# Substitutions in a minibinder against ClpS

The target is the bacterial ATP-dependent Clp protease adapter protein ClpS.

Target sequence: MVNQESAVAEPGEATTVKSKPKNDPKRKKQPRYNVILWNDDDHTYDYVILMMRDLFGLALEAGFKIAETVDRTGKAICLTTTREHAELKRDQIHAYGRDALMARSKGSMSATIEPVE

Starting binder sequence: SAEIERQLERAVDKVKDLFSRLFAAHMAALRTGDQAAWAEEKRELRPVANSIARDLRRVRRDTTDPGALDHVTGLEDVVNAILRELNR

A model of the two together, with the target as the first chain:
């Protein structure tokens, strides 16, 4: 059973050559932000794995690694992305809700964002 | 009621077991590359998920307690997340 409080390594957002903004002389490289998921004792591994799937599209094994890292170290990086996208993902974590598999769960897990630099 | 509480506790256990089976099957499929076995296990798990959903609907009909109704809703949300995975 995977009901442990641990998480795995961060999923990196690698640069791909898909769609890029047109040249803009004022555009500088934008700082990247990490979305940090923080540990608490009121959420199961099941909850974290399913949340990572729903909100970040992570495969189940990648979500397990996030859960394991959160459990083991106290936090994990879920995504590294632009500031506005990181803010959206933080807010989605805060809205995901309590863990119905735990009677003591009272609300969502905590997330923050921080610049990579 | 004590009966509603027992039904909710059983539902929690069934959801945990369902997810454990799904996760174990997924990990096995990753290790072996056997996509047909993965698809077959998902097909076998779907009726289990639907049975839990039916149990939860029955609990919802059998209580007016707001705490129990909230718990049913939370469990329904988990079952639906599992069903989304089963239907991929």
């Amino acid at each position: 059973m995977v009901n442990q409080e641990s998480a795995v390594a961060e999923p990196g957002e690698a640069t791909t050559v898909k769609s890029k903004p047109k040249n803009d002389p004022k555009r500088k490289k934008q700082p990247r932000y990490n979305v940090i998921l923080w540990n608490d004792d009121d959420h199961t591994y099941d909850y974290v794995i399913l949340m990572m799937r729903d909100l970040f599209g992570l495969a189940l094994e990648a979500g397990f690694k996030i859960a394991e890292t959160v459990d083991r170290t106290g936090k994990a990086i879920c995504l590294t992305t632009t500031r506005e996208h990181a803010e959206l993902k933080r807010d989605q974590i805060h809205a995901y809700g309590r863990d119905a598999l735990m009677a003591r769960s009272k609300g969502s897990m905590s997330a923050t964002i921080e610049p990579v630099e | 009621s004590a009966e509603i509480e027992r039904q909710l506790e059983r539902a929690v256990d069934k959801v945990k077991d369902l997810f454990s089976r799904l996760f174990a099957a997924h990990m096995a499929a990753l290790r072996t590359g056997d996509q047909a076995a993965w698809a077959e296990e998902k097909r076998e798990l779907r009726p289990v998920a639907n049975s839990i959903a039916r149990d939860l609907r029955r609990v919802r009909r059998d209580t007016t307690d707001p705490g129990a109704l909230d718990h049913v809703t939370g469990l329904e949300d988990v079952v639906n997340a599992i069903l989304r995975e089963l239907n991929r």

All structures and binding changes described here are computational predictions, not measurements.

## Variant 1: F19L

Problem: Would you expect F19L to destabilise the binder–target complex?

Solution: Yes, the complex is likely much less stable. In binder helix 1, F19 rests against target D46, I49 and L50, and with leucine the model finds no reliable binding position. Leucine is hydrophobic too, but probably cannot cover this patch as the broad ring does. F19 stays.

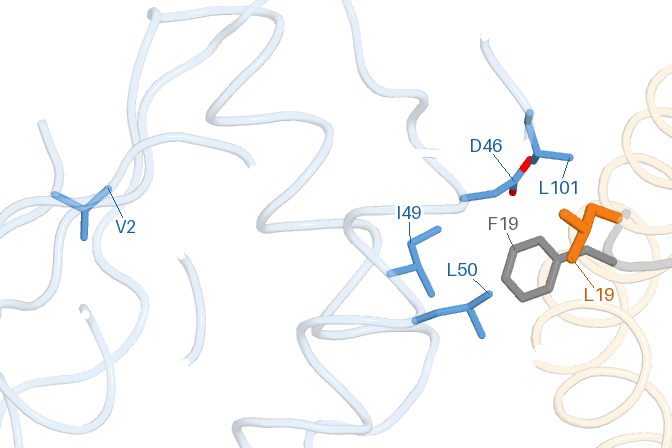
F19L near target D46, I49 and L50, with the old side chain gray, the new one orange and target residues blue. Only one of the repeated predictions is pictured each time, with dashes for its possible hydrogen bonds; the text follows the consensus of the predictions, so the two can differ.

## Variant 2: A81M

Problem: Explain what A81M does to binding.

Solution: It is predicted to impair binding. A81, in binder helix 3, touches target L50, whereas the methionine variant docks uncertainly. A longer nonpolar chain may be poorly matched to the nearby polar groups of target D54 and Y96. The starting design is kept.

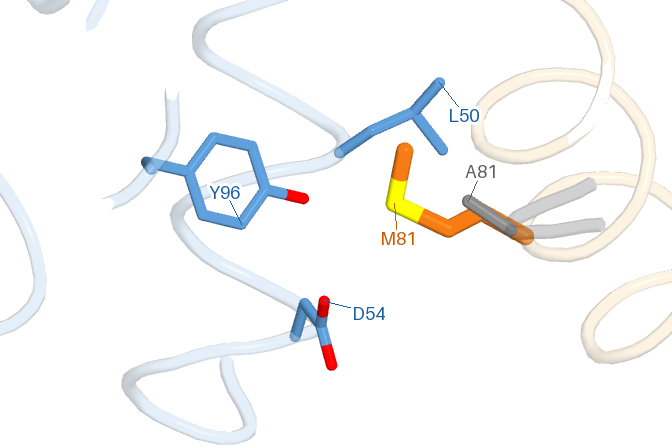
A81M beside target L50, D54 and Y96.

## Variant 3: P47V

Problem: Predict the direction in which P47V shifts affinity for the target.

Solution: Upward; affinity likely rises. Neither residue at this position in binder helix 2 makes a lasting target contact, so contacts do not explain the gain. Proline lacks the backbone NH needed for helical hydrogen bonding, and replacing it may steady the fold. P47V is carried forward.

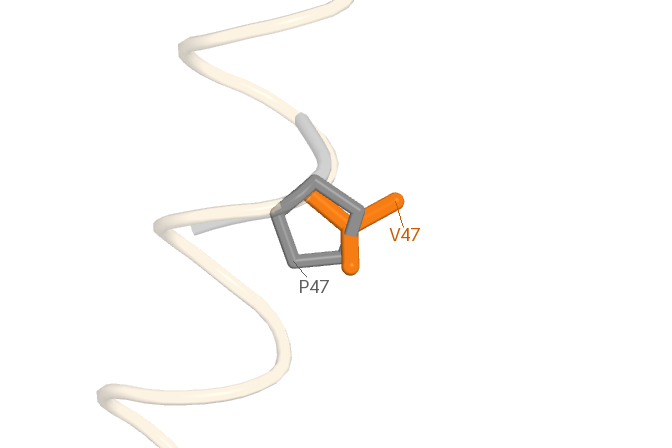
P47V, with the old binder laid onto the new pose and no target residue near enough to draw.

## Variant 4: D70Y

Problem: Does D70Y strengthen how the binder holds onto the target?

Solution: No, predicted binding is far weaker than for the best design so far. D70, in binder helix 3, forms a salt bridge with R98 in a target loop. With tyrosine, no dependable complex emerges, plausibly because a neutral ring cannot replace that charge pairing. D70 stays.

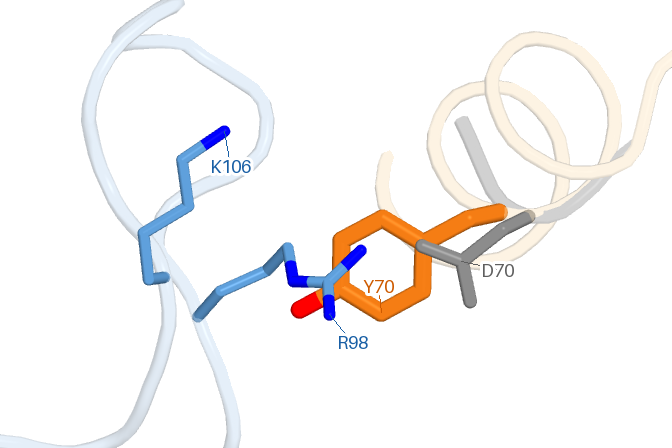
D70Y overlaid on the earlier pose, near target R98 and K106.

## Variant 5: V15I

Problem: Quick sanity check on V15I: gain, loss, or wash?

Solution: A predicted gain. From binder helix 1, both valine and isoleucine lean on L101 in a target loop. The partner is unchanged, but isoleucine's extra carbon may make the hydrophobic fit snugger. V15I joins P47V in the best design so far.

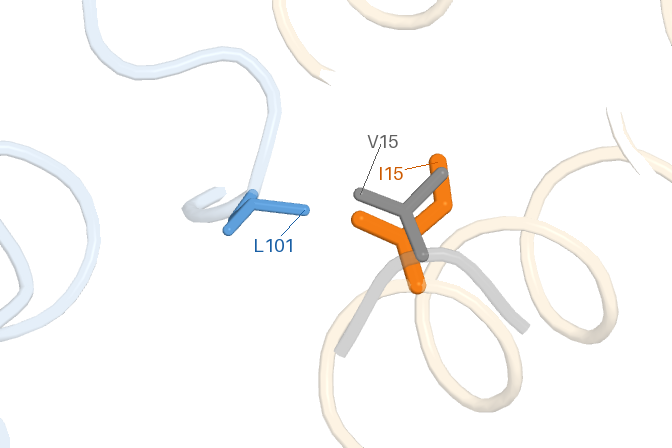
V15I next to target L101.

## Variant 6: E85K

Problem: Would you expect E85K to destabilise the complex?

Solution: Yes, severe destabilisation is predicted. E85, in binder helix 3, makes a salt bridge with target R53 and lies against target L60. The lysine variant has no clear binding position, probably because reversing the charge turns attraction to R53 into repulsion. E85 stays.

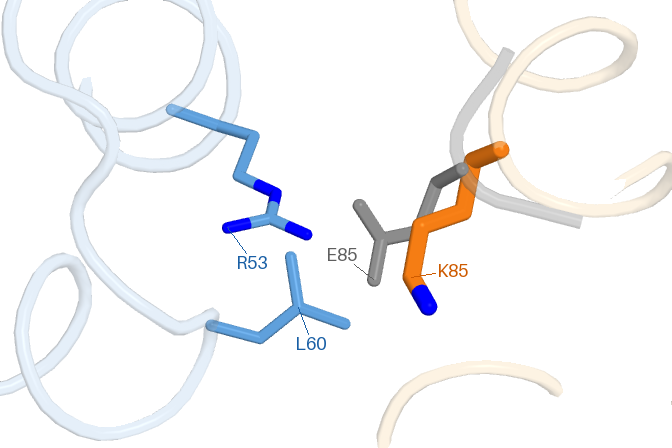
E85K overlaid on the earlier pose, beside target R53 and L60.

## Variant 7: E85F

Problem: Explain what E85F does to binding.

Solution: It greatly impairs modelled binding, and the binder can no longer be placed reliably. Phenylalanine could in principle suit target L60, but has no charge to offer target R53. This suggests that losing the salt bridge is costly even without added repulsion. The variant is dropped.

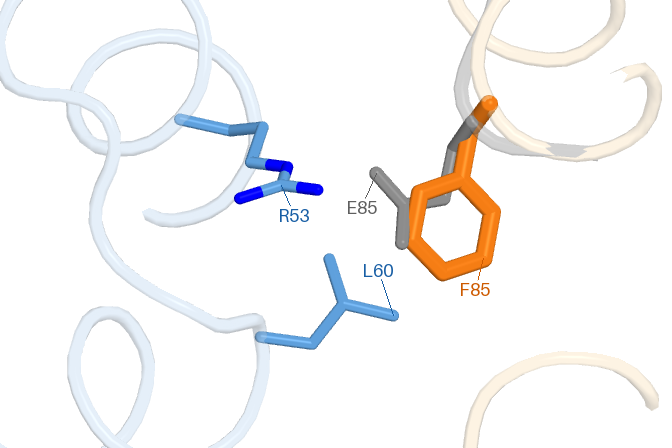
E85F superimposed on the earlier pose, with target R53 and L60.

## Variant 8: A81F

Problem: Predict which way A81F shifts affinity.

Solution: Downward; affinity likely drops sharply. Binder A81 sits against target L50, but with phenylalanine the docking becomes doubtful. A rigid ring may be hard to accommodate here, and it offers no polar partner to nearby target D54. The substitution is not kept.

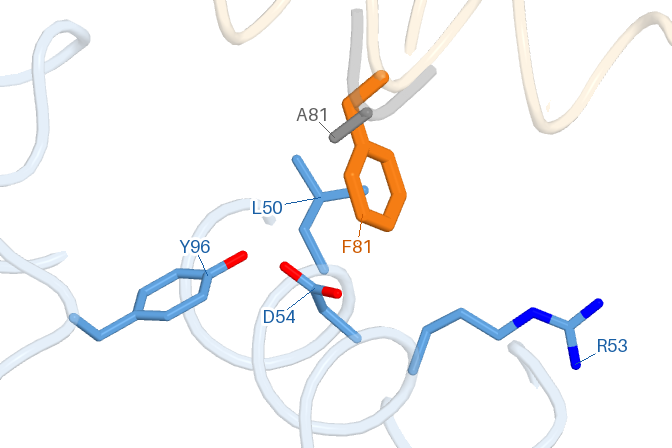
A81F among target L50, R53, D54 and Y96.

## Variant 9: F19N

Problem: Does F19N strengthen the binder's hold?

Solution: No, binding is expected to be much weaker. The binder loses the ring that covers target D46, I49 and L50, and no convincing arrangement takes its place. Small, polar asparagine seems ill suited to the hydrophobic I49 and L50. F19 is retained.

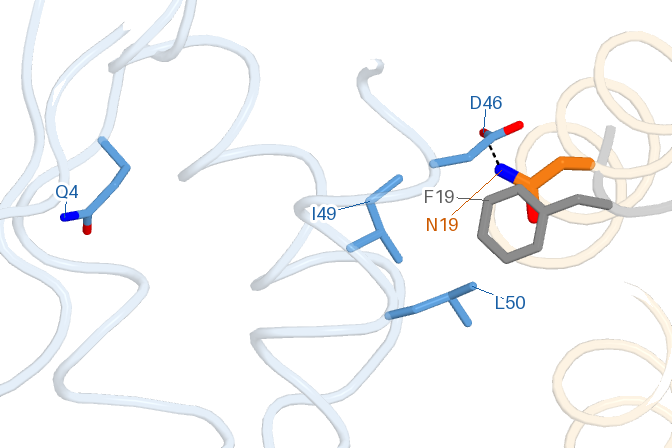
F19N near target D46, I49 and L50.

## Variant 10: E85Y

Problem: Quick check on E85Y: gain, loss, or wash?

Solution: A large predicted loss. Binder E85 engages target R53 and L60, while tyrosine leaves the binding position unresolved. Its hydroxyl can form hydrogen bonds, but apparently cannot stand in for a negative charge beside R53. E85 remains.

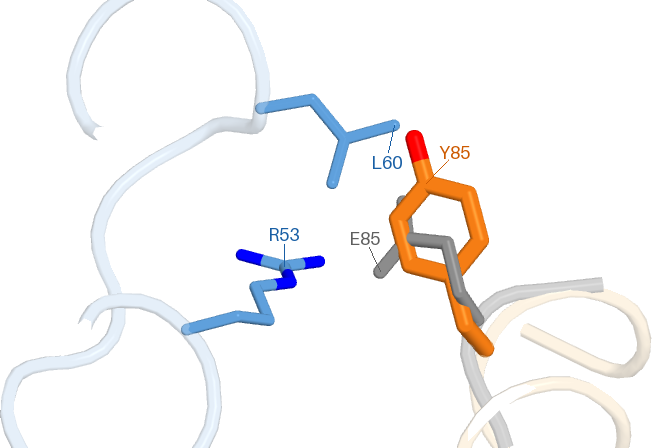
E85Y laid onto the earlier pose, near target R53 and L60.

## Variant 11: F19L

Problem: With P47V and V15I in place, would you expect F19L to destabilise the complex?

Solution: Yes, the complex is again likely to be strongly destabilised. Exchanging the binder's ring over target D46, I49 and L50 for leucine once more gives no trustworthy docking. The gains elsewhere do not appear to make F19 dispensable, and it stays.

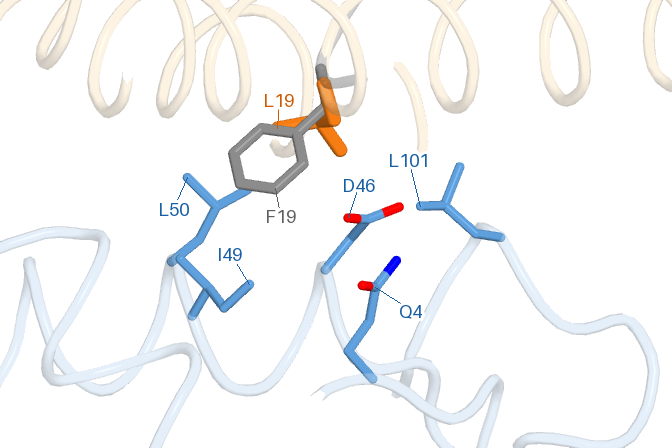
F19L with target D46, I49, L50 and L101.

## Variant 12: F23T

Problem: Explain what F23T does to binding.

Solution: It is predicted to impair binding severely. F23, in binder helix 1, spans target L60, E61 and F64, whereas threonine keeps only F64. The hydrogen bond from binder H26 to target E61 also disappears, suggesting that the large ring helps seat its neighbours. F23 is kept.

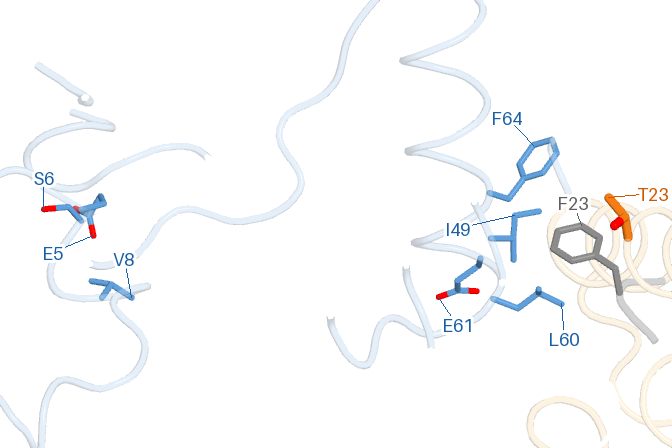
F23T near target I49, L60, E61 and F64.

## Variant 13: L75F

Problem: Predict the direction in which L75F shifts affinity.

Solution: Downward; computed affinity falls steeply. L75, in binder helix 3, nestles against A100 in a target loop, and the phenylalanine variant lacks a well-defined placement. The wider ring may crowd that loop or disturb the binder's own packing. L75 stays.

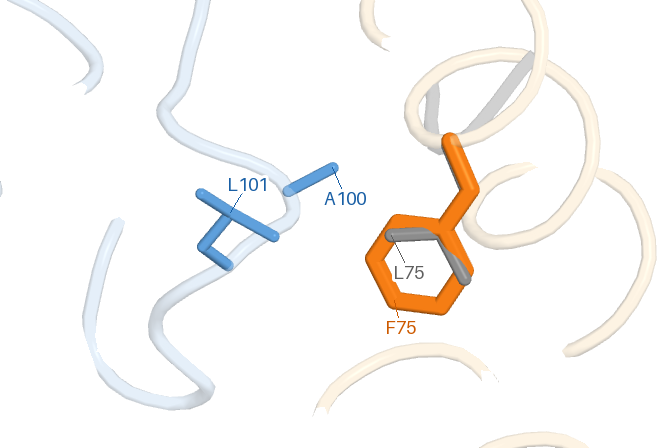
L75F overlaid on the earlier pose, beside target A100 and L101.

## Variant 14: G74S

Problem: Does G74S tighten the binder's grip on the target?

Solution: No, predicted binding gets much weaker. G74, in binder helix 3, only grazes target A100, and serine does the same, so the contacts leave the loss unexplained. There may be too little room for even a small side chain. G74 is retained.

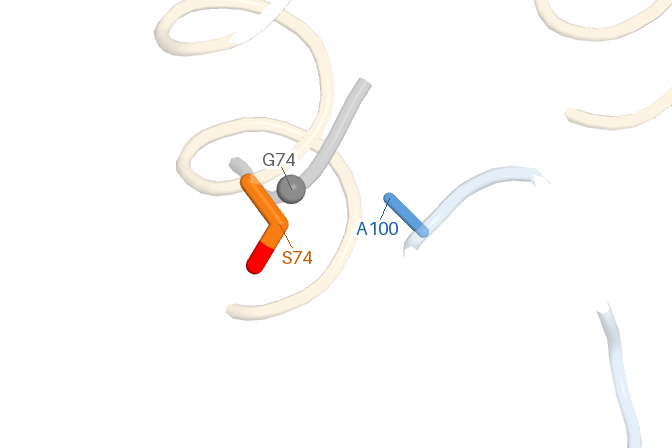
G74S next to target A100.

## Variant 15: A81R

Problem: Quick sanity check on A81R: gain, loss, or wash?

Solution: A predicted gain. Binder A81 touches target L50; arginine instead forms a salt bridge with target D54, and both hydrogen-bonds to and lies against target Y96. Since methionine and phenylalanine fare worse than alanine, the benefit probably comes from flexible reach combined with a charged, hydrogen-bonding tip. A81R joins P47V and V15I in the best design so far.

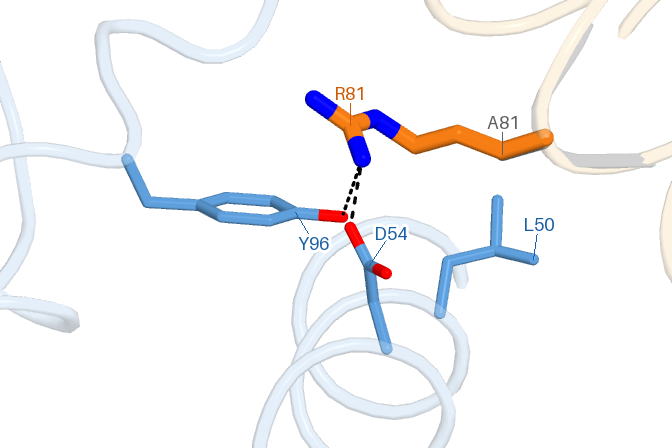
A81R with target L50, D54 and Y96.

## Variant 16: R81Y

Problem: Would you expect R81Y to destabilise the complex?

Solution: Yes, the complex is likely far less stable. Binder R81 links target D54 and Y96, while the tyrosine variant cannot be docked with confidence. Tyrosine removes the positive charge and, like phenylalanine, may be too rigid for this spot. R81 stays.

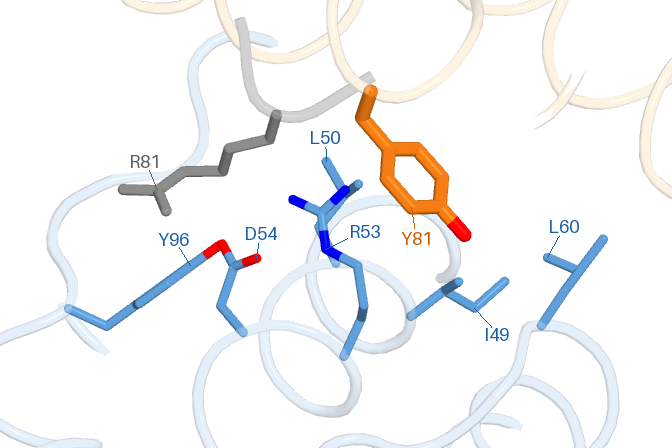
R81Y among target L50, R53, D54 and Y96.

## Variant 17: E85H

Problem: Explain what E85H does to binding.

Solution: It badly impairs computed binding. The binder's histidine still touches target L60, but loses both the salt bridge and the packing that glutamate makes with target R53. This points to R53 as the partner that matters most here. E85 is kept.

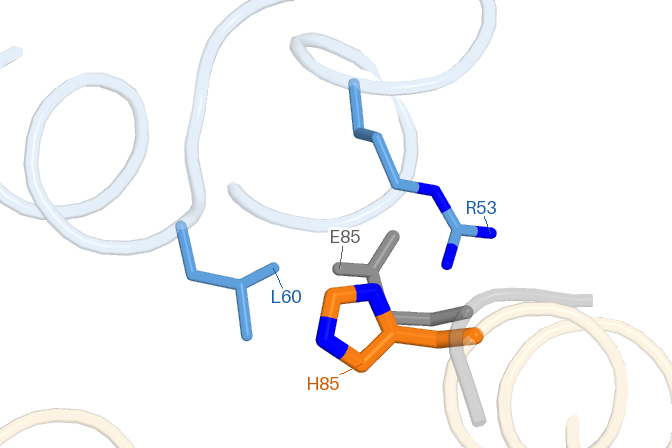
E85H beside target R53 and L60.

## Variant 18: F19K

Problem: Predict which way F19K moves affinity.

Solution: Downward; affinity likely drops a long way. Without the binder's ring against target D46, I49 and L50, the placement is again uncertain. Lysine could in principle pair with D46, but a slender, charged chain probably covers I49 and L50 poorly. F19 stays.

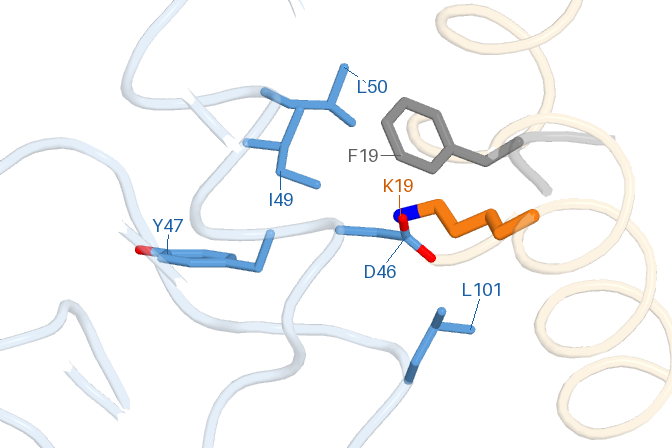
F19K near target D46, Y47, I49 and L50.

## Variant 19: E85R

Problem: Does E85R strengthen how the binder holds onto the target?

Solution: No, binding is predicted to weaken greatly. Binder E85 pairs with target R53 and touches target L60, whereas arginine yields no reliable complex. The side chain that suits position 81, near acidic D54, probably meets repulsion here from R53. E85 remains.

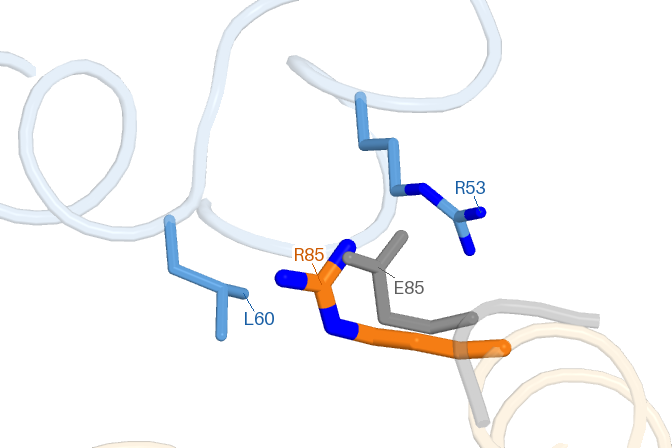
E85R superimposed on the earlier pose, with target R53 and L60.

## What ClpS wants from a binder

The best design overall carries V15I + P47V + A81R. It is predicted to bind far better than the starting design, and its interface is modelled with confidence.

Final binder sequence: SAEIERQLERAVDKIKDLFSRLFAAHMAALRTGDQAAWAEEKRELRVVANSIARDLRRVRRDTTDPGALDHVTGLEDVVNRILRELNR

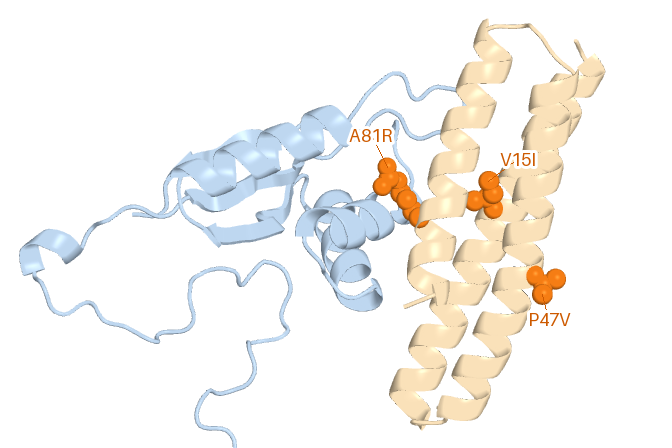
The final complex, with the target pale blue, the binder pale orange and the side chains from V15I + P47V + A81R as orange spheres.

On binder helix 1, the predictions favor broad hydrophobic coverage: F19 over target D46, I49 and L50, F23 across target L60, E61 and F64, and isoleucine at 15 against target L101.

On helix 3, they favor charges matched to their partners: binder D70 with target R98, binder E85 with target R53, and binder R81 reaching target D54 and Y96. Near target A100, they prefer the binder's tiny G74 and aliphatic L75. Away from the interface, valine is favored over proline at binder position 47.

The predictions argue against shrinking the binder's aromatic residues at 19 and 23, adding bulk at 74 or 75, placing methionine or an aromatic ring at 81, and giving up the negative charge at 70 or 85.